Mutations in a minibinder modelled against ribosomal RNA large subunit methyltransferase H

The binder covers a surface of helices and loops on ribosomal RNA large subunit methyltransferase H from Bacillota, where tyrosines and aliphatic side chains lie among charged ones. All structures and binding outcomes described here are computational predictions, not measurements.

Target sequence: MKIRIINTEKIKDKYVKDAVQEYTKRLSAYCKIEYVETKNPAKEISDKTYVIKLNKNGEQLSSEQLAEKIEQLGVSSKSHITIFLGDDDIEADFELSISKMDIDINILLIIICEQIYRAYRIINNAPYHK

Starting sequence of the 94-residue binder: GDAEDKALPQARELALKIIKSLIKANVGKDAKPITGSARAERKGDEIVATATATVKDGKKTTTVRMTMTYPKDPDSDDYFFIIFDISITRSDSS

Folding the sequences together gives this model.
């Protein structure tokens, strides 16, 4: 399983940088995790990836449902996932809502990193998720 | 302990930064002032930080509340504020 997180904004706050680095370090035990900042996301998204776009008007999932989705993609031939954060008109296979509230992109980034980590803890029956 | 003594102020400051960013994203850019508070305390093997931010725009008041729980990191002997569970609630009143 490979997961690439694409952000169209540059992280400027140290606490966000630290969080992304720590989650990607821990996630490396479960998957090939990559974080990319770009102003041209279309060039960074391959034709053979399953694209999940964060959109407040998308579908909300429980942590258990997100874990099941990631696991099912891994069992299928869709072993490359792209998580896209940005306003760009990118075609996505699934649009995920973290909240119906507007959430700053830097905070969305922390939340999605934590939710992916939580998903792998659930998949592996590891202590973390209640 | 020494790690916990440093961790509580850091958890409070992070919660305050996040709640101010959240309320700013949920109101018009002309809606000011934004007031906020946060606190952090140890509850067993966890640190719980709570924050509230409020903005008034004439007759309308928007309040965002947030709780962040920093569980003991199973891969470390210390708390890390990078791993947390987050819950966010919004209320509006006029």

At the outset, the binder's first helix lies against target Tyr15, Asp102, Ile103 and Ile107, and its fourth strand meets target Met101 and Tyr23. Binder Glu46 and Asp73 form salt bridges with target Lys130 and Arg26, respectively. Each mutant is made from the best design so far, called the baseline, and is compared with it.

1. Pro71→Phe, in the binder's third strand, is favored by the calculation and enters the baseline. Neither side chain makes a lasting contact with the target at this stage. Elsewhere, binder Lys17 gains a salt bridge to target Asp13, and binder Leu22 leaves target Ile107. Phenylalanine restores the backbone NH that proline lacks and generally suits a strand better, so the benefit may arise within the binder.

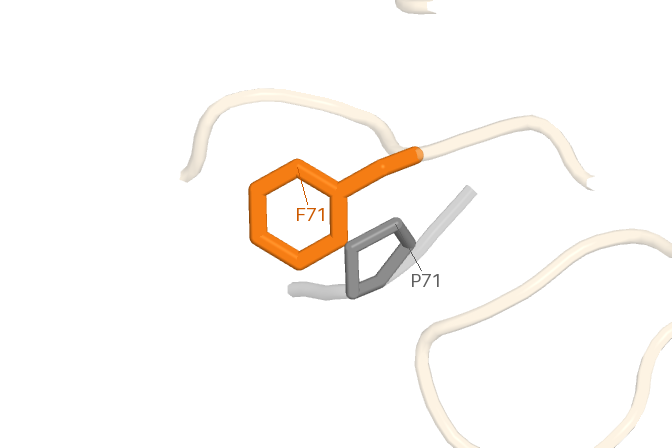
Pro71→Phe, with the old side chain in gray and the new one in orange; target residues, blue in the close-ups, are too distant to appear here. The close-ups each come from a single predicted structure, whose polar contacts are dashed; some don't hold up in repeat predictions, and the text doesn't count them.

2. The calculation disfavors Ile82→Phe, in the fourth strand. Isoleucine only grazes target Tyr23 and Glu114, whereas the ring rests against Glu22, Tyr23 and Arg26. The binder shifts, however, and although its helix gains packing, the salt bridges from binder Lys17 to target Asp13 and from binder Asp73 to target Arg26 are lost. Accommodating the ring may cost more than its contacts return.

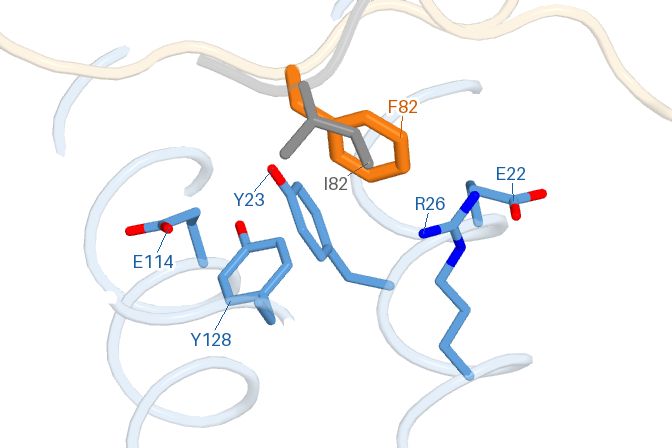
Ile82→Phe, shown with target Glu22, Tyr23, Arg26, Glu114 and Tyr128.

3. Ser21→Asn, in the first helix, is essentially neutral and is not kept. A faint contact with target Asp104 gives way to an equally faint one with Tyr15, so neither small polar residue engages the surface firmly. A new backbone hydrogen bond from binder Ile83 to target Tyr23 brings no evident advantage.

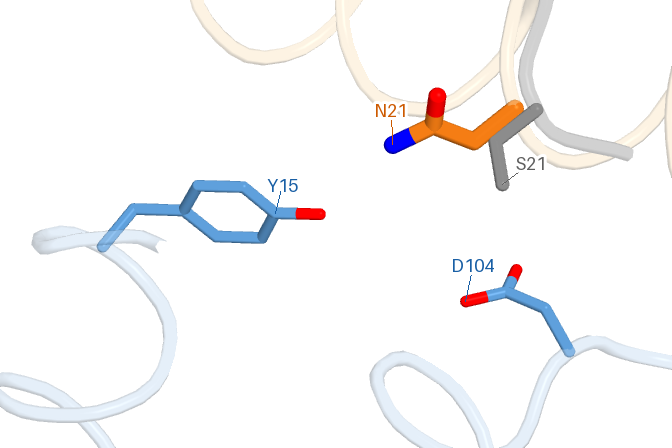
Ser21→Asn, shown with target Tyr15 and Asp104.

4. Ser21→His is disfavored by the calculation, and serine stays. Histidine likewise gives up the light touch on target Asp104 and merely brushes Tyr15, and the binder changes position. The ring seems to add bulk without finding a partner.

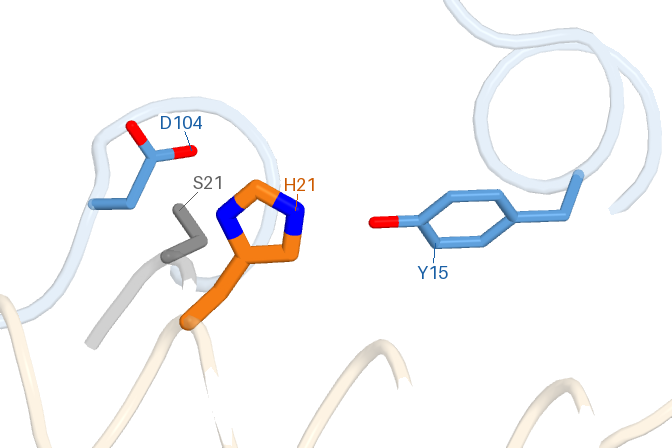
Ser21→His, shown with target Tyr15 and Asp104.

5. Ser21→Lys is favored and is carried forward. Where serine hardly reaches target Asp104, lysine forms salt bridges with both Asp13 and Asp104. Its length and positive charge plausibly supply what asparagine and histidine do not. As the binder resettles, its Leu22, Asn26 and Ile82 pack against target Ile107, Asp102 and Glu22, respectively, while its Asp73 parts from target Arg26.

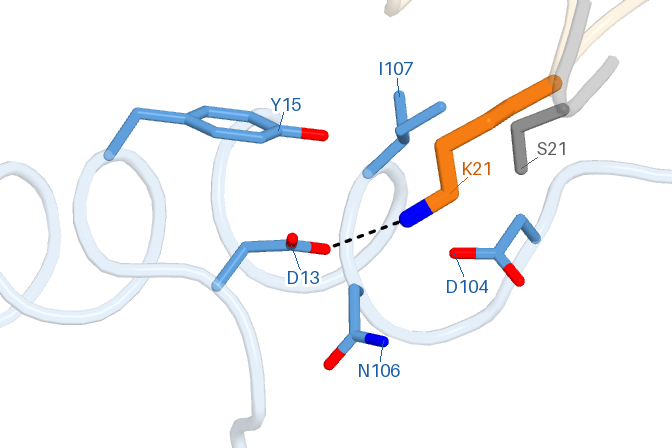
Ser21→Lys, shown with target Asp13, Tyr15, Asp104, Asn106 and Ile107.

6. The calculation also favors Asp73→Gln, a loop mutation that joins the baseline. The aspartate no longer has a stable partner, and glutamine just reaches target Glu22. Removing a negative charge near this glutamate may help, but the contacts offer little explanation, and binder Leu22 loses its packing against target Ile107.

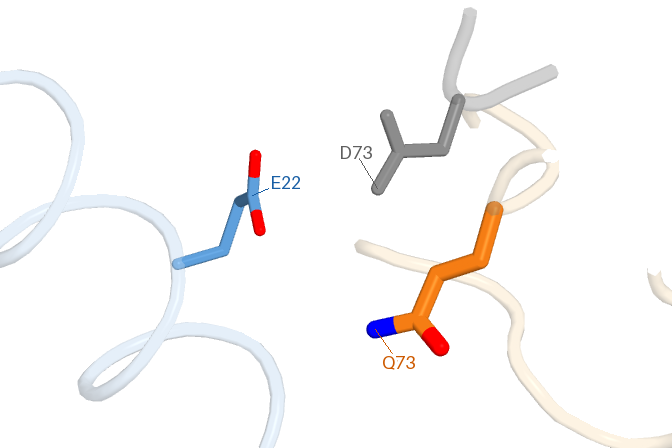
Asp73→Gln, shown with target Glu22.

7. Phe84→Asp, in the fourth strand, is favored by the calculation and is retained. The phenylalanine skims target Tyr23, Glu114 and Tyr128, while the aspartate has no persistent target contact. The binder moves, bringing its Lys17 against target Tyr15 and its Lys21 against target Asp104 and Ile107. The salt bridge from binder Lys17 to target Asp13 is lost, as is the packing of binder Leu22 and Asn26 on target Ile103 and Met101. Removing a loosely engaged ring may let the helix seat better.

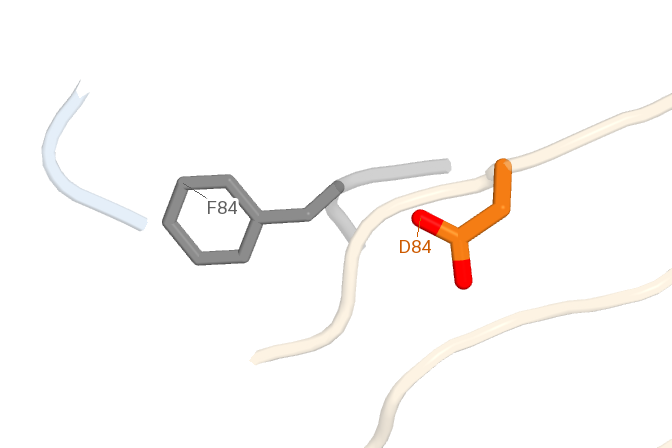
Phe84→Asp, with the old binder superposed on the new pose and no target residue near enough to draw.

8. Phe81→Tyr, in the same strand, is strongly disfavored and is discarded. Both rings pack against target Tyr15, Ala19 and Ile110, and the hydroxyl even adds a hydrogen bond to the backbone of Tyr15. The contacts alone do not account for so large a penalty. The site may be too tight or too nonpolar for a hydroxyl group.

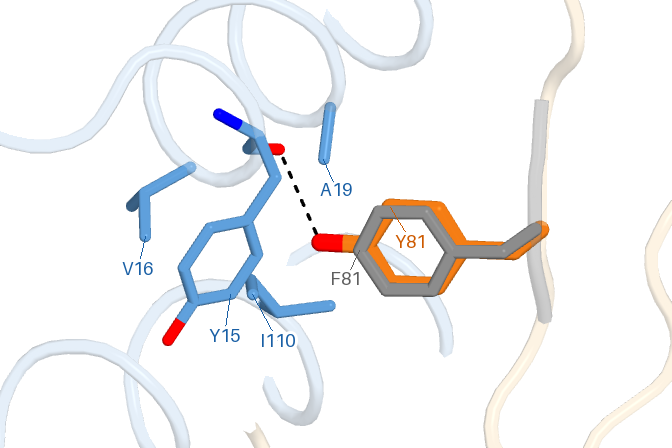
Phe81→Tyr, shown with target Tyr15, Val16, Ala19 and Ile110.

9. The calculation is indifferent to Lys17→Arg, in the first helix, so lysine remains. Each residue lies against target Tyr15. The two long, positively charged side chains appear to cover this ring about equally well.

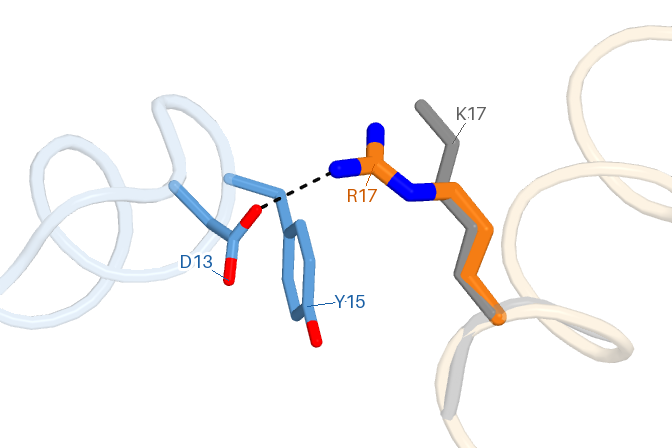
Lys17→Arg, shown with target Asp13 and Tyr15.

10. Phe80→Ile, in the fourth strand, is disfavored and is not adopted. Phenylalanine spans Ala19, Glu22 and Tyr23 on a target helix, but isoleucine keeps only Glu22, probably because it lacks the ring's reach and flat face. Packing increases at target Met101 and decreases at Asp104 and at Lys130, where binder Phe71 and Ile82 now sit in the baseline. Binder Asp78 also comes close to the like charge of target Asp18.

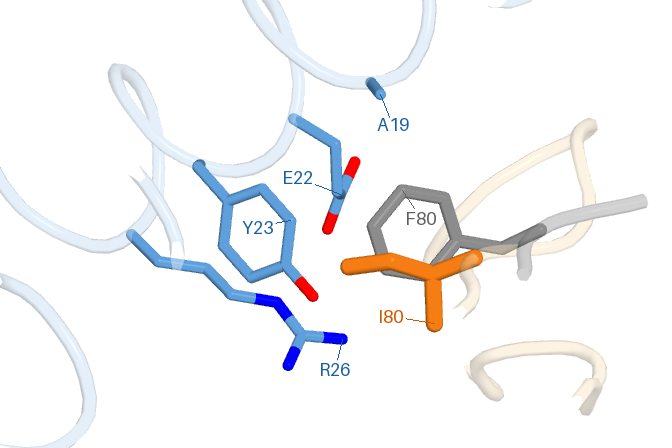
Phe80→Ile, shown with target Ala19, Glu22, Tyr23 and Arg26.

11. The calculation disfavors Ala25→Arg, in the first helix, and alanine is kept. Arginine contacts the same target loop residues, Asp102, Ile103 and Asp104, without forming a salt bridge to either aspartate. Binder Lys21 gains a hydrogen bond to target Tyr15 but stops packing on Asp104 and Ile107, and binder Glu46 loses its salt bridge to target Lys130. The larger residue may disturb a close fit between helix and loop.

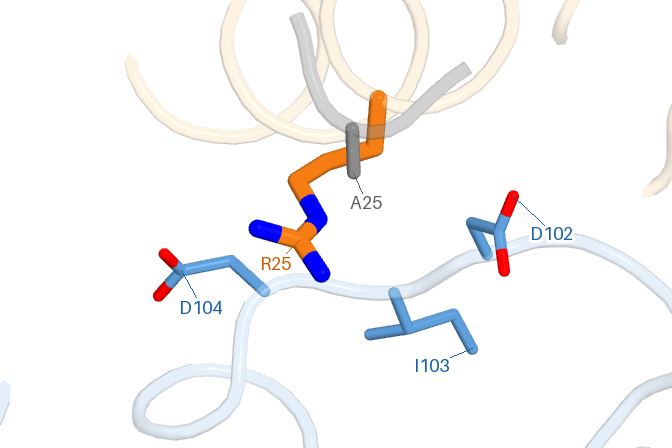
Ala25→Arg, shown with target Asp102, Ile103 and Asp104.

12. Ile18→Glu, in the same helix, is heavily disfavored and goes no further. Isoleucine packs against target Tyr15 and Ile107, whereas the mutant cannot be placed reliably on the target. Burying a carboxylate against these largely nonpolar side chains would be costly, which is a likely cause.

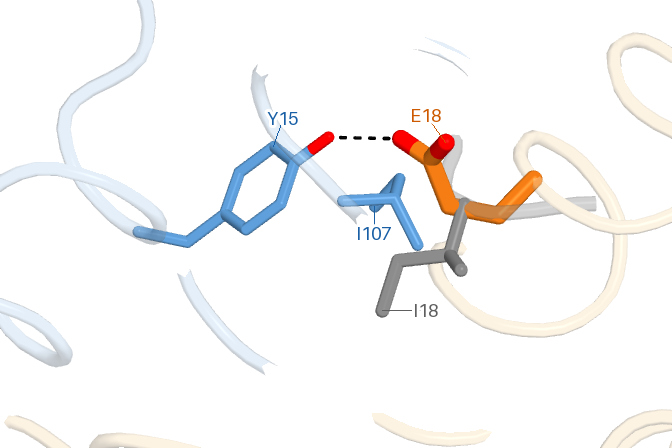
Ile18→Glu, shown with target Tyr15 and Ile107.

13. Lys21→Tyr is strongly disfavored by the calculation, leaving the baseline unchanged. Lysine pairs with target Asp13 and lies along Asp104 and Ile107, while the tyrosine mutant yields no trustworthy binding arrangement. As with histidine, a rigid ring seems a poor substitute for a flexible chain with a charged tip.

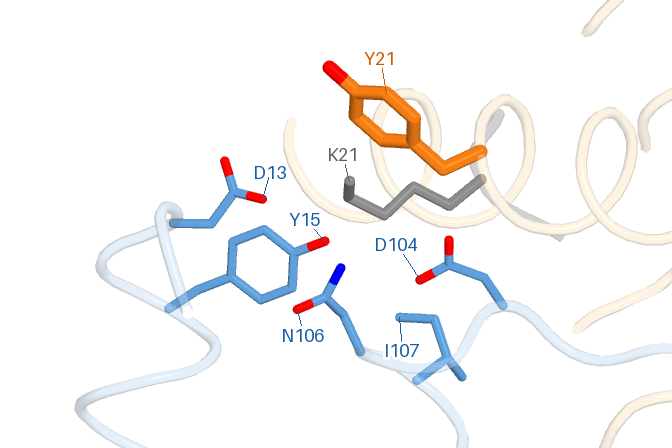
Lys21→Tyr, with the mutant superposed on the baseline pose near target Asp13, Tyr15, Asp104, Asn106 and Ile107.

14. Thr69→Tyr, in the third strand, makes no appreciable difference and is not carried forward. Tyrosine packs against target Lys130, which threonine scarcely touches. Since binder Glu46, Phe71 and Ile82 already engage that lysine, further coverage may add little.

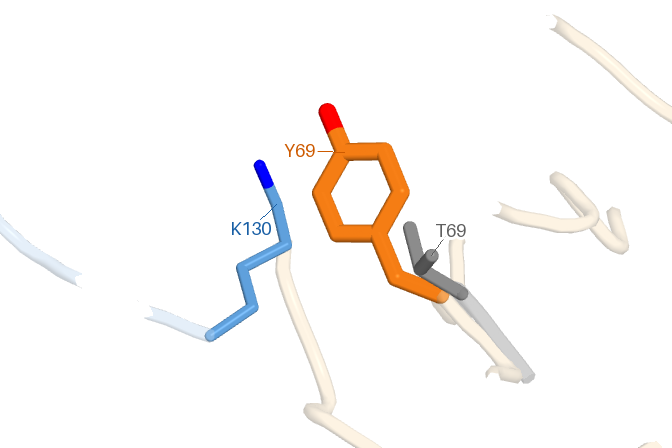
Thr69→Tyr, shown with target Lys130.

15. Ala25→Leu is disfavored by the calculation and is dropped. Leucine retains contact with target Ile103 and Asp104 but loses Asp102. Despite new packing elsewhere on target Met101 and Ile103, binder Lys17 leaves target Tyr15, and binder Lys21 again stops packing on target Asp104 and Ile107. Because arginine and leucine both fare worse than alanine, size is a likelier problem than polarity.

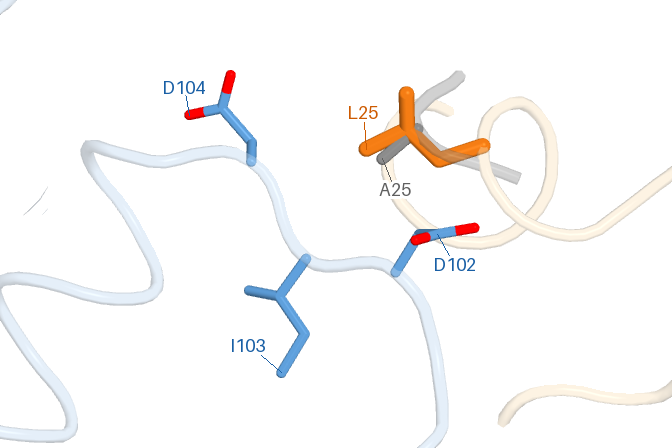
Ala25→Leu, shown with target Asp102, Ile103 and Asp104.

16. The calculation strongly disfavors Lys21→Asn, so lysine stays. The salt bridge to target Asp13 and the packing on Asp104 and Ile107 are replaced by glancing contacts with Tyr15 and Asp104. Binder Glu46, Phe71 and Ile82 also disengage from target Lys130. Asparagine, earlier no better than serine, appears to lack the reach and charge this site rewards.

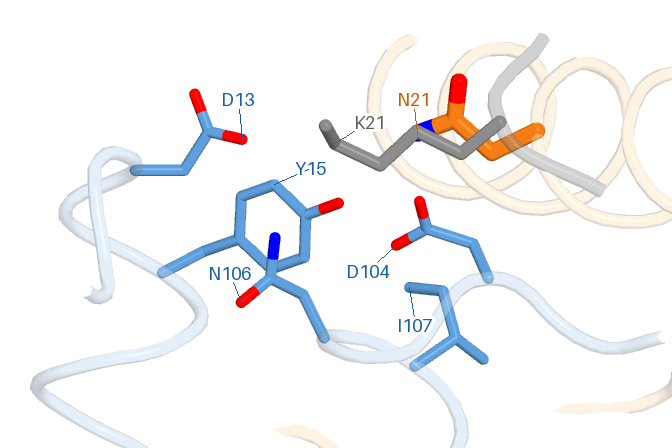
Lys21→Asn, shown with target Asp13, Tyr15, Asp104, Asn106 and Ile107.

17. Phe80→Pro is disfavored by a wide margin and is set aside. Like isoleucine, proline keeps target Glu22 but loses Ala19 and Tyr23. Binder Lys21 also loses its packing on target Asp104 and Ile107, and binder Glu46 its salt bridge to target Lys130. Proline may distort the strand as well as removing the ring, which would explain the larger penalty.

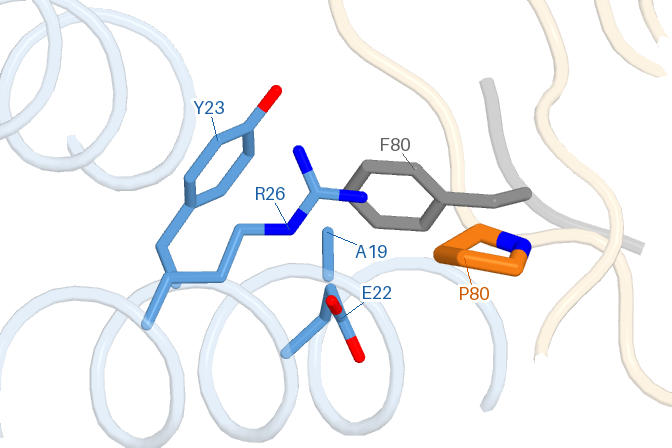
Phe80→Pro, shown with target Ala19, Glu22, Tyr23 and Arg26.

18. Arg65→Lys, in the third strand, is strongly disfavored by the calculation, and arginine is retained. Neither residue holds a contact with the target, although binder Phe80 slips off target Ala19. The contacts leave the size of this effect unexplained, and a role for the arginine within the binder is only conjecture.

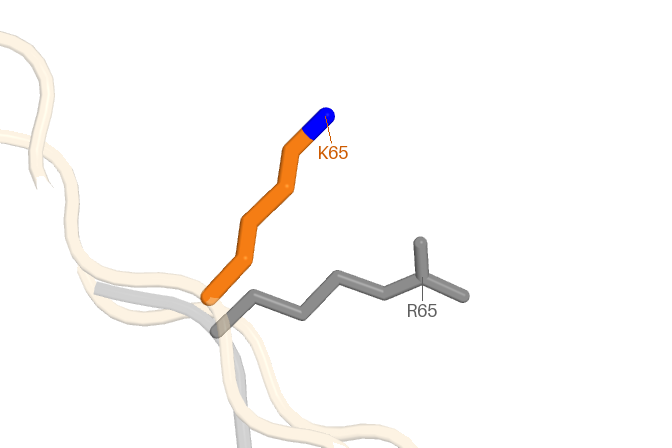
Arg65→Lys, with no target residue near enough to draw.

The best design overall is mutant 7, which carries Ser21→Lys/Pro71→Phe/Asp73→Gln/Phe84→Asp. The calculation favors it strongly over the starting design and models its interface with confidence.

Final sequence: GDAEDKALPQARELALKIIKKLIKANVGKDAKPITGSARAERKGDEIVATATATVKDGKKTTTVRMTMTYFKQPDSDDYFFIIDDISITRSDSS

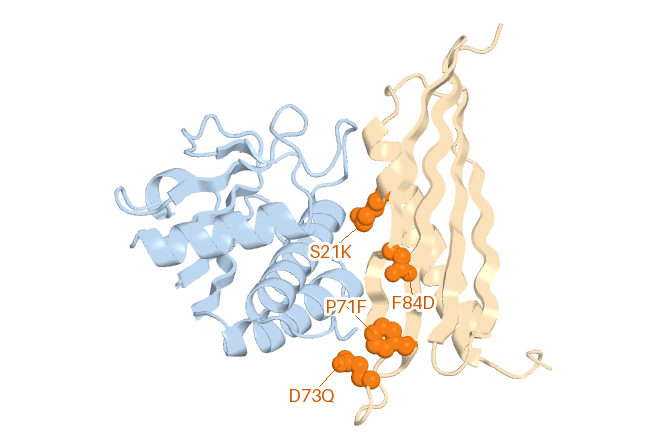
The final complex, with the target in pale blue, the binder in pale orange and the side chains that differ from the start as orange spheres.

On this target, the predictions favor a binder helix with a hydrophobic side chain at position 18, against target Tyr15 and Ile107, and lysine at 21, where it reaches target Asp13 and lies along Asp104 and Ile107. Position 25 is best kept small against the target loop from Asp102 to Asp104, while lysine and arginine serve equally at 17. In the binder's sheet, the predictions favor phenylalanine at 80, over target Ala19, Glu22 and Tyr23, and at 81, against target Tyr15, Ala19 and Ile110. Binder Glu46, Phe71 and Ile82 gather around target Lys130. Binder Leu14, Leu22, Asn26 and Ile88 complete the modelled interface, but their preferences are untested.

The predictions argue against an acid at binder position 18, a ring or short neutral residue at 21, bulk at 25, loss of the ring at 80, a hydroxyl at 81, and phenylalanine at 82 or 84. They also favor binder Gln73, Asp84 and the original Arg65, which touch the target little or not at all. An added contact does not by itself improve predicted binding, and it has to be weighed against what changes across the rest of the interface.